An arginine stands at one end of the binding site on this tetratricopeptide repeat protein from Marinobacterium sedimentorum, beside a helical patch of valine, leucine and alanine. A 63-residue minibinder was varied against this site one substitution at a time. All structures and binding effects described here were computed, and however plausible, none was measured.

Target sequence: MAHQRILSEVIPENADILPTSSDAIQPGQRATLLKQVDEALQRGDQAAALAHVEAALQTLPDDRALLLKRGAVLQAMQRHDAAAAHLEELRRRWPEDVPLLLQLAAAYRGQGKFSKADELCETALATQPGHRDALLGRVDNALQRGDQAAALEHTEAALQILPDDCALLLKKGTVLLAMQRHGAATAHLEELRLRWPEDVPLLVQLAAAYRGQGKFSKADEL

Starting binder sequence: SLEEKVMKQLDKEYKEFYENNKDKEVEKYGITPEQLMKELEKDLKEFKKEARKIVKKLEKERQ

The two are predicted to dock like this:
């Protein structure tokens, strides 16, 4: 793209083209720091990811994206108590920030505090009523507390709002499998396969459903 | 290939399950980490068998 060449040749003091932020923050500095954290997480090096984000926060201590990234790293490390404490601090600054609310909900879900997790998902839905990840969060809360009937109810209600959402349709398969309704799960997932025949998560879930059918058939014979 | 992507995803999910849950499963069932890994590998093999059938069915349908 000729974009960089145009900028290097012109260098005008034009507010429409150039960043208006403080001279103390270079345009690519945040992106580079975030990329380092993400690369460490992708390779599974959670200790390095934490070290990178904490070093980045020494440089940019009030950066919202880095502060949220620290929460995500703590969650990847299964440090749910630390993540919740950190994210509650951020919640005082950004009480209606949906990504923040959902990270905090996930931290409480990891602690087994499902009532708090549900409240945060509902707060996020009050802000954005059709928010996919908030709808999924309510299903996950119910699944993790073992309330499969509530999980199915929440999933079907979410599908009334987003009837063609692939993630929610796959979540229904997950819920049916958790309920050990393997025949219903395979029927549902085979119908989805007609729409998304090469979706890897779908094919994995369908294989799980067929494997479960075999196990139940064997158990019934005993 | 699609088969390779599905198999890599299954490998990833079982590796993540082991790493995230090994201490809980070892304590809950009174088994060694090696015994847990062997049970997961056995389960993964059966899972891959079902996944392979699905992928083969899809490849026939696309021809």
């Amino acid at each position: 793209m000729a974009h960089q060449r145009i900028l290097s040749e012109v260098i005008p003091e034009n507010a429409d083209i150039l960043p208006t932020s403080s001279d103390a923050i270079q345009p690519g500095q945040r992106a580079t720091l975030l990329k380092q954290v993400d690369e460490a997480l992708q390779r599974g090096d959670q200790a390095a990811a934490l070290a990178h984000v904490e070093a980045a926060l020494q440089t940019l201590p009030d950066d919202r994206a880095l502060l949220l990234k620290r929460g995500a790293v703590l969650q990847a490390m299964q440090r749910h108590d630390a993540a919740a404490a950190h994210l509650e601090e951020l919640r005082r600054r950004w009480p209606e920030d949906v990504p923040l609310l959902l990270q905090l909900a996930a931290a409480y879900r990891g602690q087994g505090k499902f009532s708090k997790a549900d409240e945060l998902c509902e707060t996020a839905l009050a802000t954005q009523p059709g928010h996919r990840d908030a709808l999924l969060g309510r299903v996950d809360n119910a699944l993790q507390r073992g309330d499969q009937a509530a999980a199915l109810e929440h999933t079907e209600a979410a599908l009334q709002i987003l009837p063609d959402d692939c993630a929610l349709l796959l979540k229904k398969g997950t819920v049916l499998l958790a309920m050990q309704r393997h025949g219903a799960a395979t029927a549902h997932l085979e119908e989805l396969r007609l729409r998304w025949p090469e979706d890897v998560p779908l094919l994995v879930q369908l294989a799980a459903a067929y494997r479960g059918q075999g196990k139940f058939s064997k158990a019934d014979e005993l | 290939s699609l088969e390779e992507k599905v198999m890599k995803q299954l490998d990833k999910e079982y590796k993540e399950f082991y790493e995230n849950n090994k201490d809980k499963e070892v304590e809950k069932y009174g088994i060694t980490p090696e015994q847990l890994m062997k049970e997961l590998e056995k389960d993964l093999k059966e899972f891959k068998k079902e996944a392979r059938k699905i992928v083969k069915k899809l490849e026939k349908e696309r021809q």

In the starting model, that arginine, target R211, met binder D43, F47 and E50. The binder's first helix laid L2, V6, Q9 and L10 over the patch formed by target V200, L203 and V204, while its second helix ran from R211 toward target E190 and R193. Each variant was compared with the template, the best design up to that point.

## Variant 1: E61D

With E61D, in the binder's second helix, predicted affinity fell. E61 had formed a salt bridge with target R193, whereas D61 kept no steady target contact, and the bridge from binder K57 to target E190 also disappeared. Aspartate has the same charge but is one methylene shorter, so it probably lacked the reach.

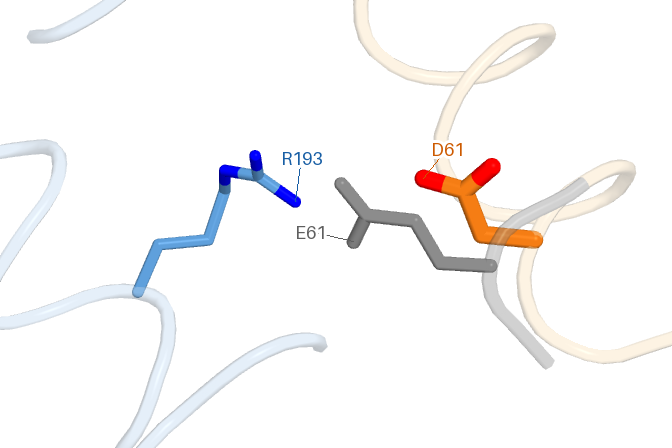
E61D beside target R193, with the old side chain in gray, the new one in orange and target residues in blue. These views use one predicted model apiece and draw its polar contacts as dashes; the text follows the consensus of the predictions, so the two can differ.

## Variant 2: E61R

The E61R variant was also a poorer predicted binder. The salt bridge gave way to a positive charge close to target R193, and binder K57 again lost its bridge to target E190. Together, the two substitutions suggested that this position needed both length and negative charge.

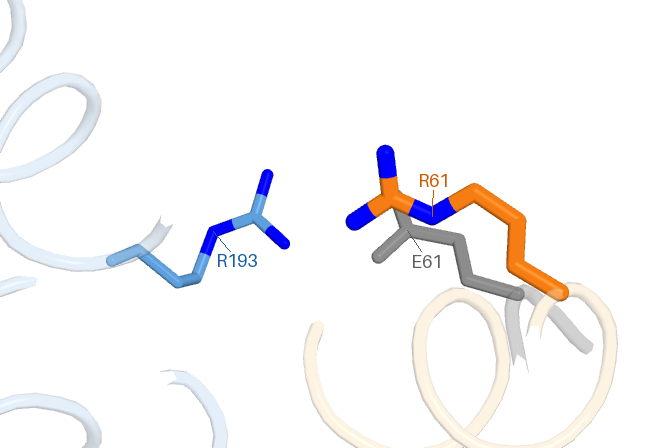
E61R beside target R193.

## Variant 3: D43E

D43E, earlier in the second helix, was predicted to be neutral. D43 had formed salt bridges with target R211 and K215. The longer glutamate paired only with R211 but also packed against it, which may have offset the loss. The template kept D43.

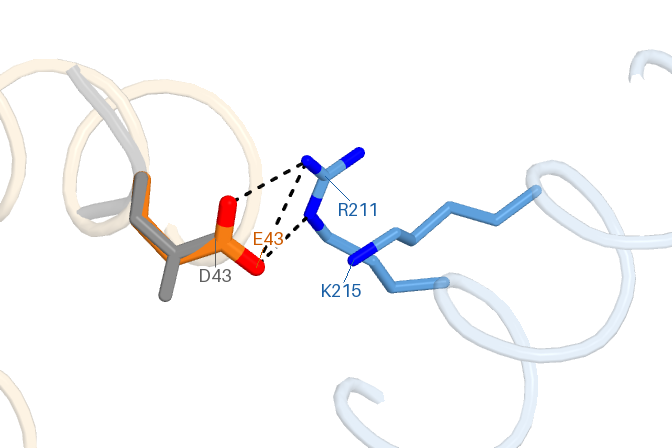
D43E with target R211 and K215.

## Variant 4: V6N

The modelled interface deteriorated sharply with V6N in the first helix. V6 had rested on target V200 and L203, but the variant could not be placed reliably on the target. A polar amide probably suited this nonpolar surface poorly, since it would shed water without finding hydrogen-bond partners.

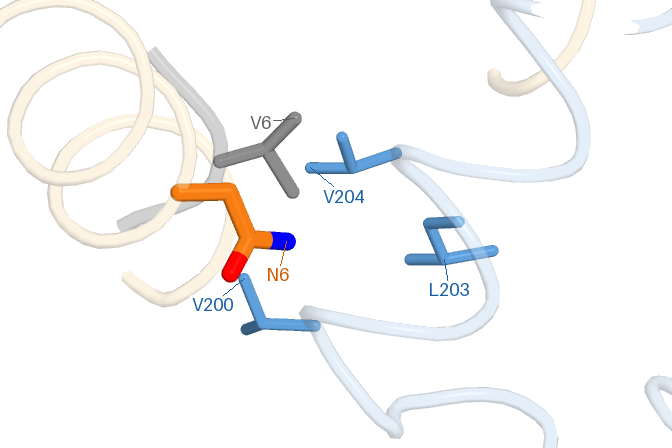
V6N laid onto the template's pose, with target V200, L203 and V204.

## Variant 5: E46L

E46L, in the second helix, left predicted affinity about the same and was not retained. Glutamate and leucine alike only grazed target R211, so the charge at this position apparently contributed little.

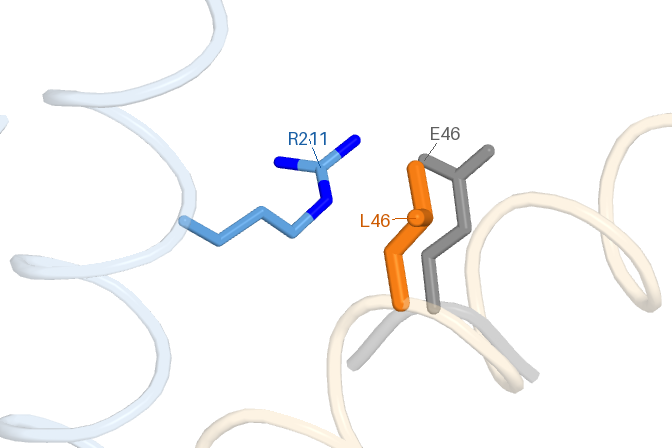
E46L near target R211.

## Variant 6: Y14W

Y14W, in the first helix, was likewise predicted to be neutral. Y14 had no persistent contact with the target, while the larger tryptophan reached target H3, near the start of the chain. That added packing brought no evident benefit, and the template kept tyrosine.

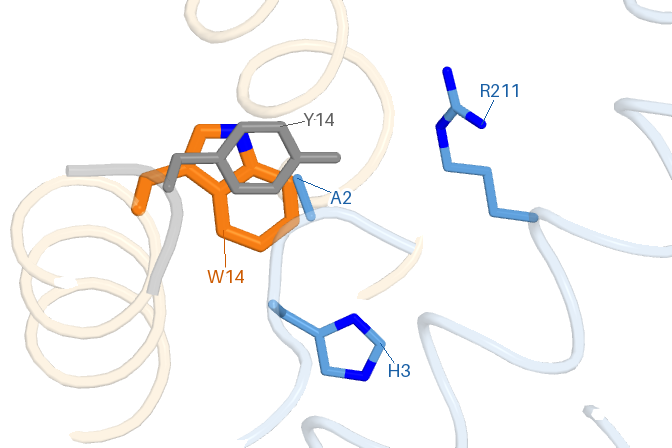
Y14W with target A2, H3 and R211.

## Variant 7: V6S

The V6S variant was predicted to bind far more weakly. Its position on the target was uncertain, so no new contacts could be assigned. Serine is small and polar, and presumably could not replace the hydrophobic packing of valine against target V200 and L203.

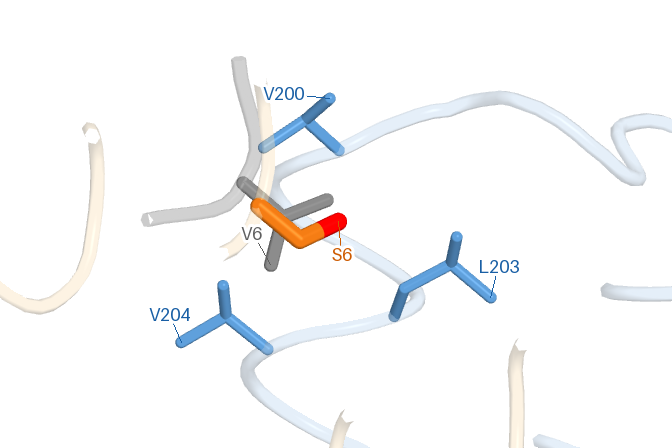
V6S with target V200, L203 and V204.

## Variant 8: E50K

Predicted affinity fell steeply with E50K in the second helix. E50 had packed against target A207 and R211, and the lysine variant yielded no dependable binding pose. Repulsion from R211 was a plausible cause, although the glutamate had not formed a salt bridge with it.

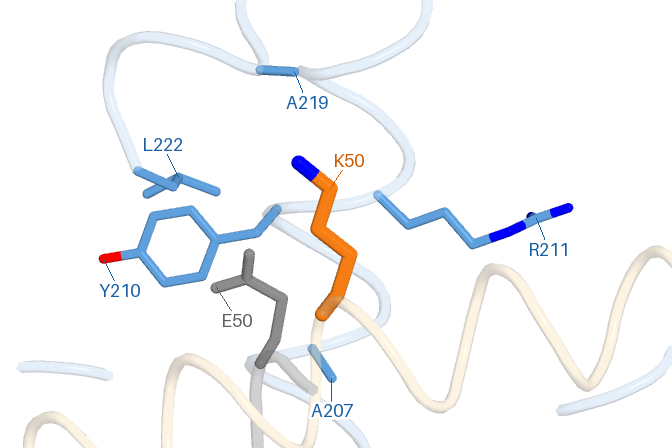
E50K with target A207, Y210, R211, A219 and L222.

## Variant 9: Y29K

With Y29K, in the first helix, the modelled interface improved, and this variant became the template. Neither tyrosine nor lysine made a lasting contact with the target, so the contacts did not explain the gain. An indirect effect on the binder's own fold or charge was possible.

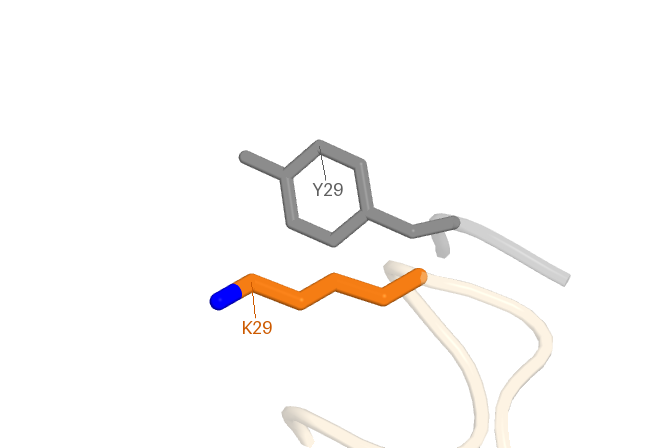
Y29K, with no target residue close enough to be drawn.

## Variant 10: A51S

A51S, in the second helix, made little difference to predicted affinity and was not carried forward. Serine brushed target A207 as lightly as alanine had. The pose shifted, however, and binder E50, L58 and R62 lost their packing on target A207, P197 and E198, respectively, at no apparent net cost.

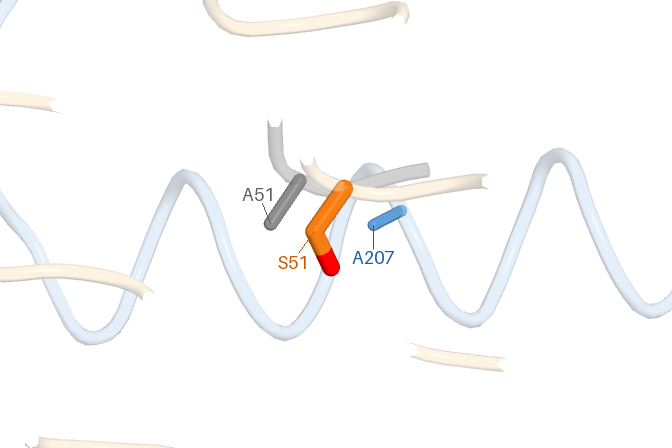
A51S next to target A207.

## Variant 11: F47H

F47H, in the second helix, was predicted to be beneficial and joined Y29K in the template. F47 had packed on target V204, A207 and A208. Histidine still packed on both alanines and added hydrogen bonds to the backbone of V204 and A208, although binder R62 lost its packing on target E198. Small alanine side chains leave the backbone accessible, which probably favored a flat ring that could also form hydrogen bonds.

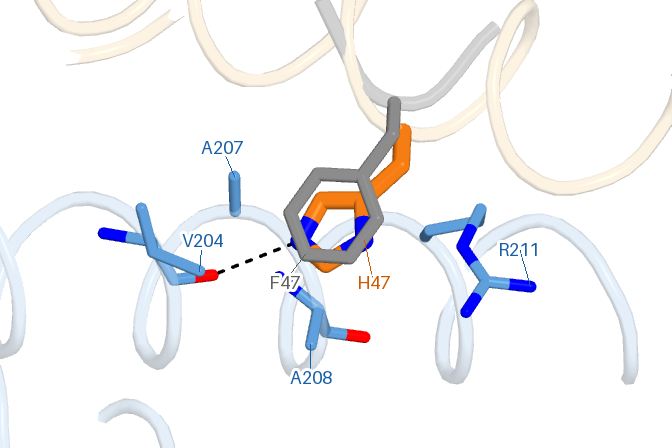
F47H with target V204, A207, A208 and R211.

## Variant 12: D43N

D43N left the modelled interface neither better nor worse and was not retained. In this template, D43 made only marginal contact with target R211 and K215. The uncharged asparagine packed on R211, while binder E46 gained a salt bridge to that arginine. Charge at position 43 therefore seemed dispensable, perhaps because a neighbor could supply it.

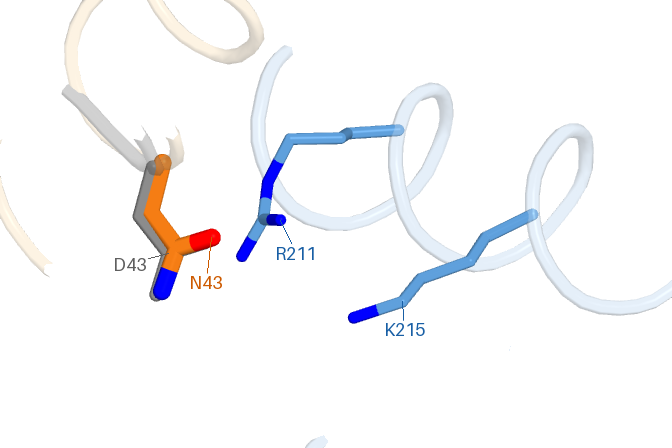
D43N with target R211 and K215.

## Variant 13: L10F

L10F, in the first helix, produced a poorer predicted binder. Leucine had packed on target V204, and phenylalanine extended to A207 as well. Binder H47 lost its backbone hydrogen bonds and its packing on A207, instead packing on and hydrogen bonding to target R211. Binder N20 also gained a hydrogen bond to target Q46. The larger ring appeared to displace H47 from a more favorable arrangement.

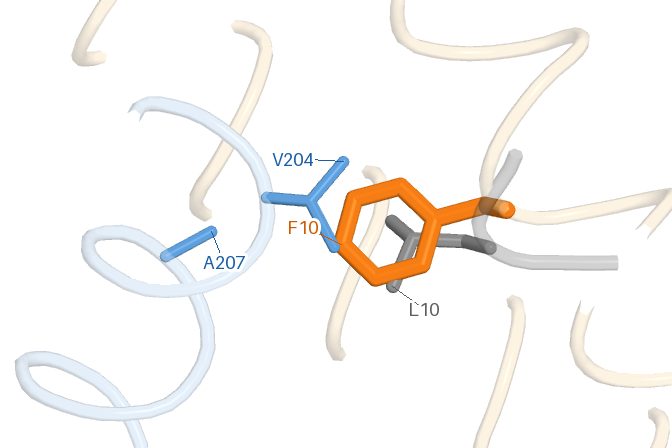
L10F with target V204 and A207.

## Variant 14: A51M

A51M was predicted to be deleterious. Where alanine had only skimmed target A207, methionine packed on L203, V204 and A207, so the added contacts did not account for the decline. Since serine had been tolerated in an earlier template, the space may have suited only a small side chain.

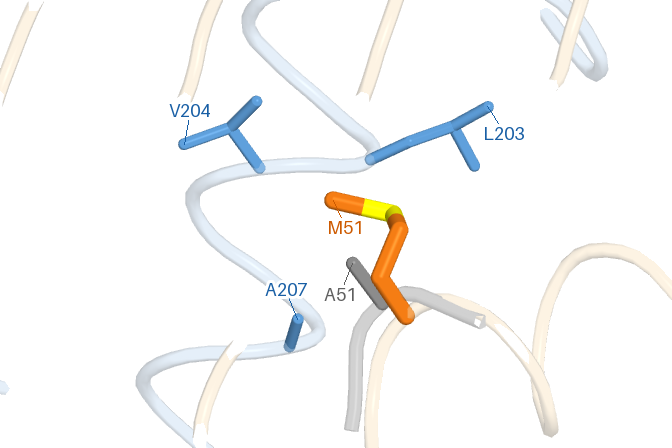
A51M with target L203, V204 and A207.

## Variant 15: V6H

The V6H variant was a much poorer predicted binder. The packing of valine on target V200 and L203 gave way to a model with no trustworthy pose. Asparagine, serine and histidine differ in size but are all more polar than valine, pointing to a need for hydrophobic character here.

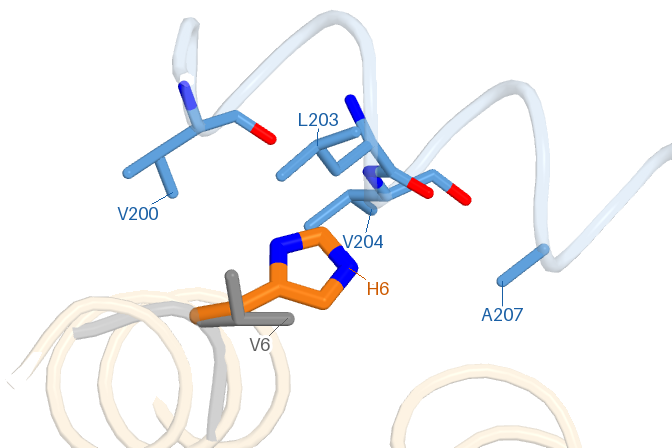
V6H laid onto the template's pose, with target V200, L203, V204 and A207.

## Variant 16: I54Y

Predicted affinity fell with I54Y in the second helix. Isoleucine had packed on target L206, A207 and Y210. Tyrosine kept L206 and Y210, lost A207 and hydrogen bonded to target E190 and R193, while binder K5 gained packing on target V200. However, binder K57 lost its salt bridge to E190 and moved away from the like-charged R193, and binder L58 left target P197. The new contacts apparently did not make up for those displaced.

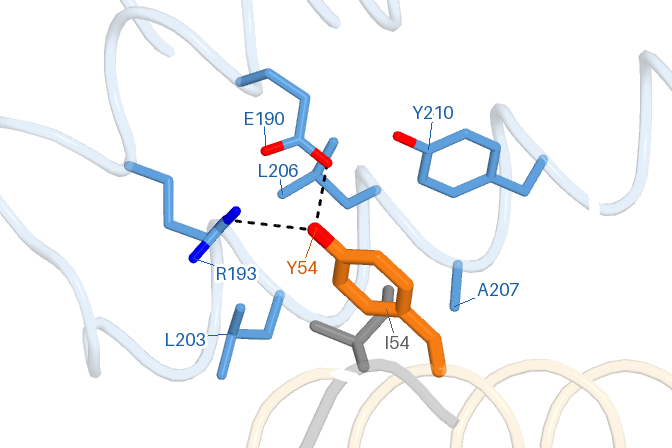
I54Y with target E190, R193, L203, L206, A207 and Y210.

## Variant 17: K24L

K24L, in the first helix, was predicted to be neutral, and the template remained unchanged. Neither side chain held a steady contact with the target. Binder R62 regained its packing on target E198, without a discernible benefit.

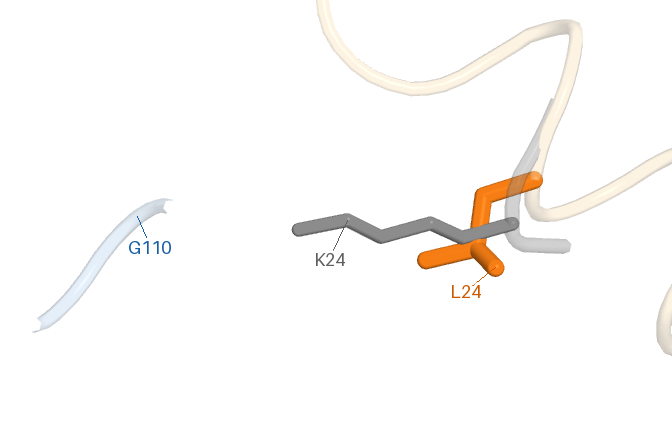
K24L with target G110.

## The final design and what the site favored

The best design carried Y29K and F47H. It had a confidently modelled interface and was predicted to bind far more tightly than the starting binder.

Final binder sequence: SLEEKVMKQLDKEYKEFYENNKDKEVEKKGITPEQLMKELEKDLKEHKKEARKIVKKLEKERQ

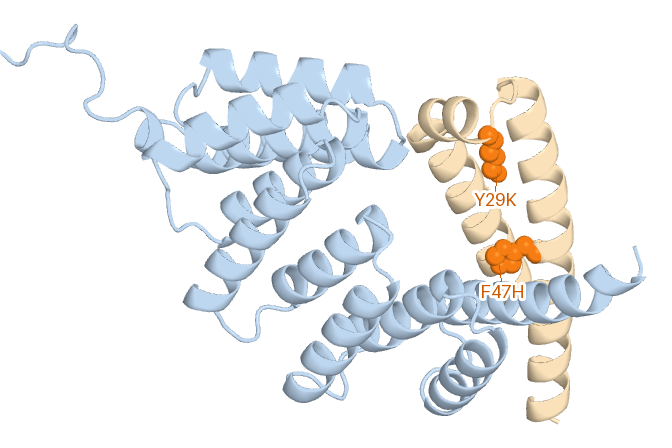
The final complex, with the target in pale blue, the binder in pale orange and the side chains that differ from the start as orange spheres.

The predictions favored a compact hydrophobic core, with binder V6 on target V200 and L203, L10 on V204, and I54 on L206, A207 and Y210. Binder L2, Q9 and L58 extended this packing, and N20 hydrogen bonded to target Q78, but none of these four was varied. At binder position 47, histidine was preferred to phenylalanine, probably because it both packed and bonded to the target backbone.

Around the core, the models favored glutamate at binder position 61, long enough to pair with target R193, next to the bridge from binder K57 to target E190. Glutamate was also preferred to lysine at position 50, beside target R211. Binder positions 14, 24, 43 and 46 tolerated the substitutions tried, and lysine was favored at 29 for reasons the contacts left open. The predictions argued against polar residues at position 6, positive charge at 50 or 61, a shorter acid at 61, and bulkier side chains at 10, 51 or 54, even when these added contacts.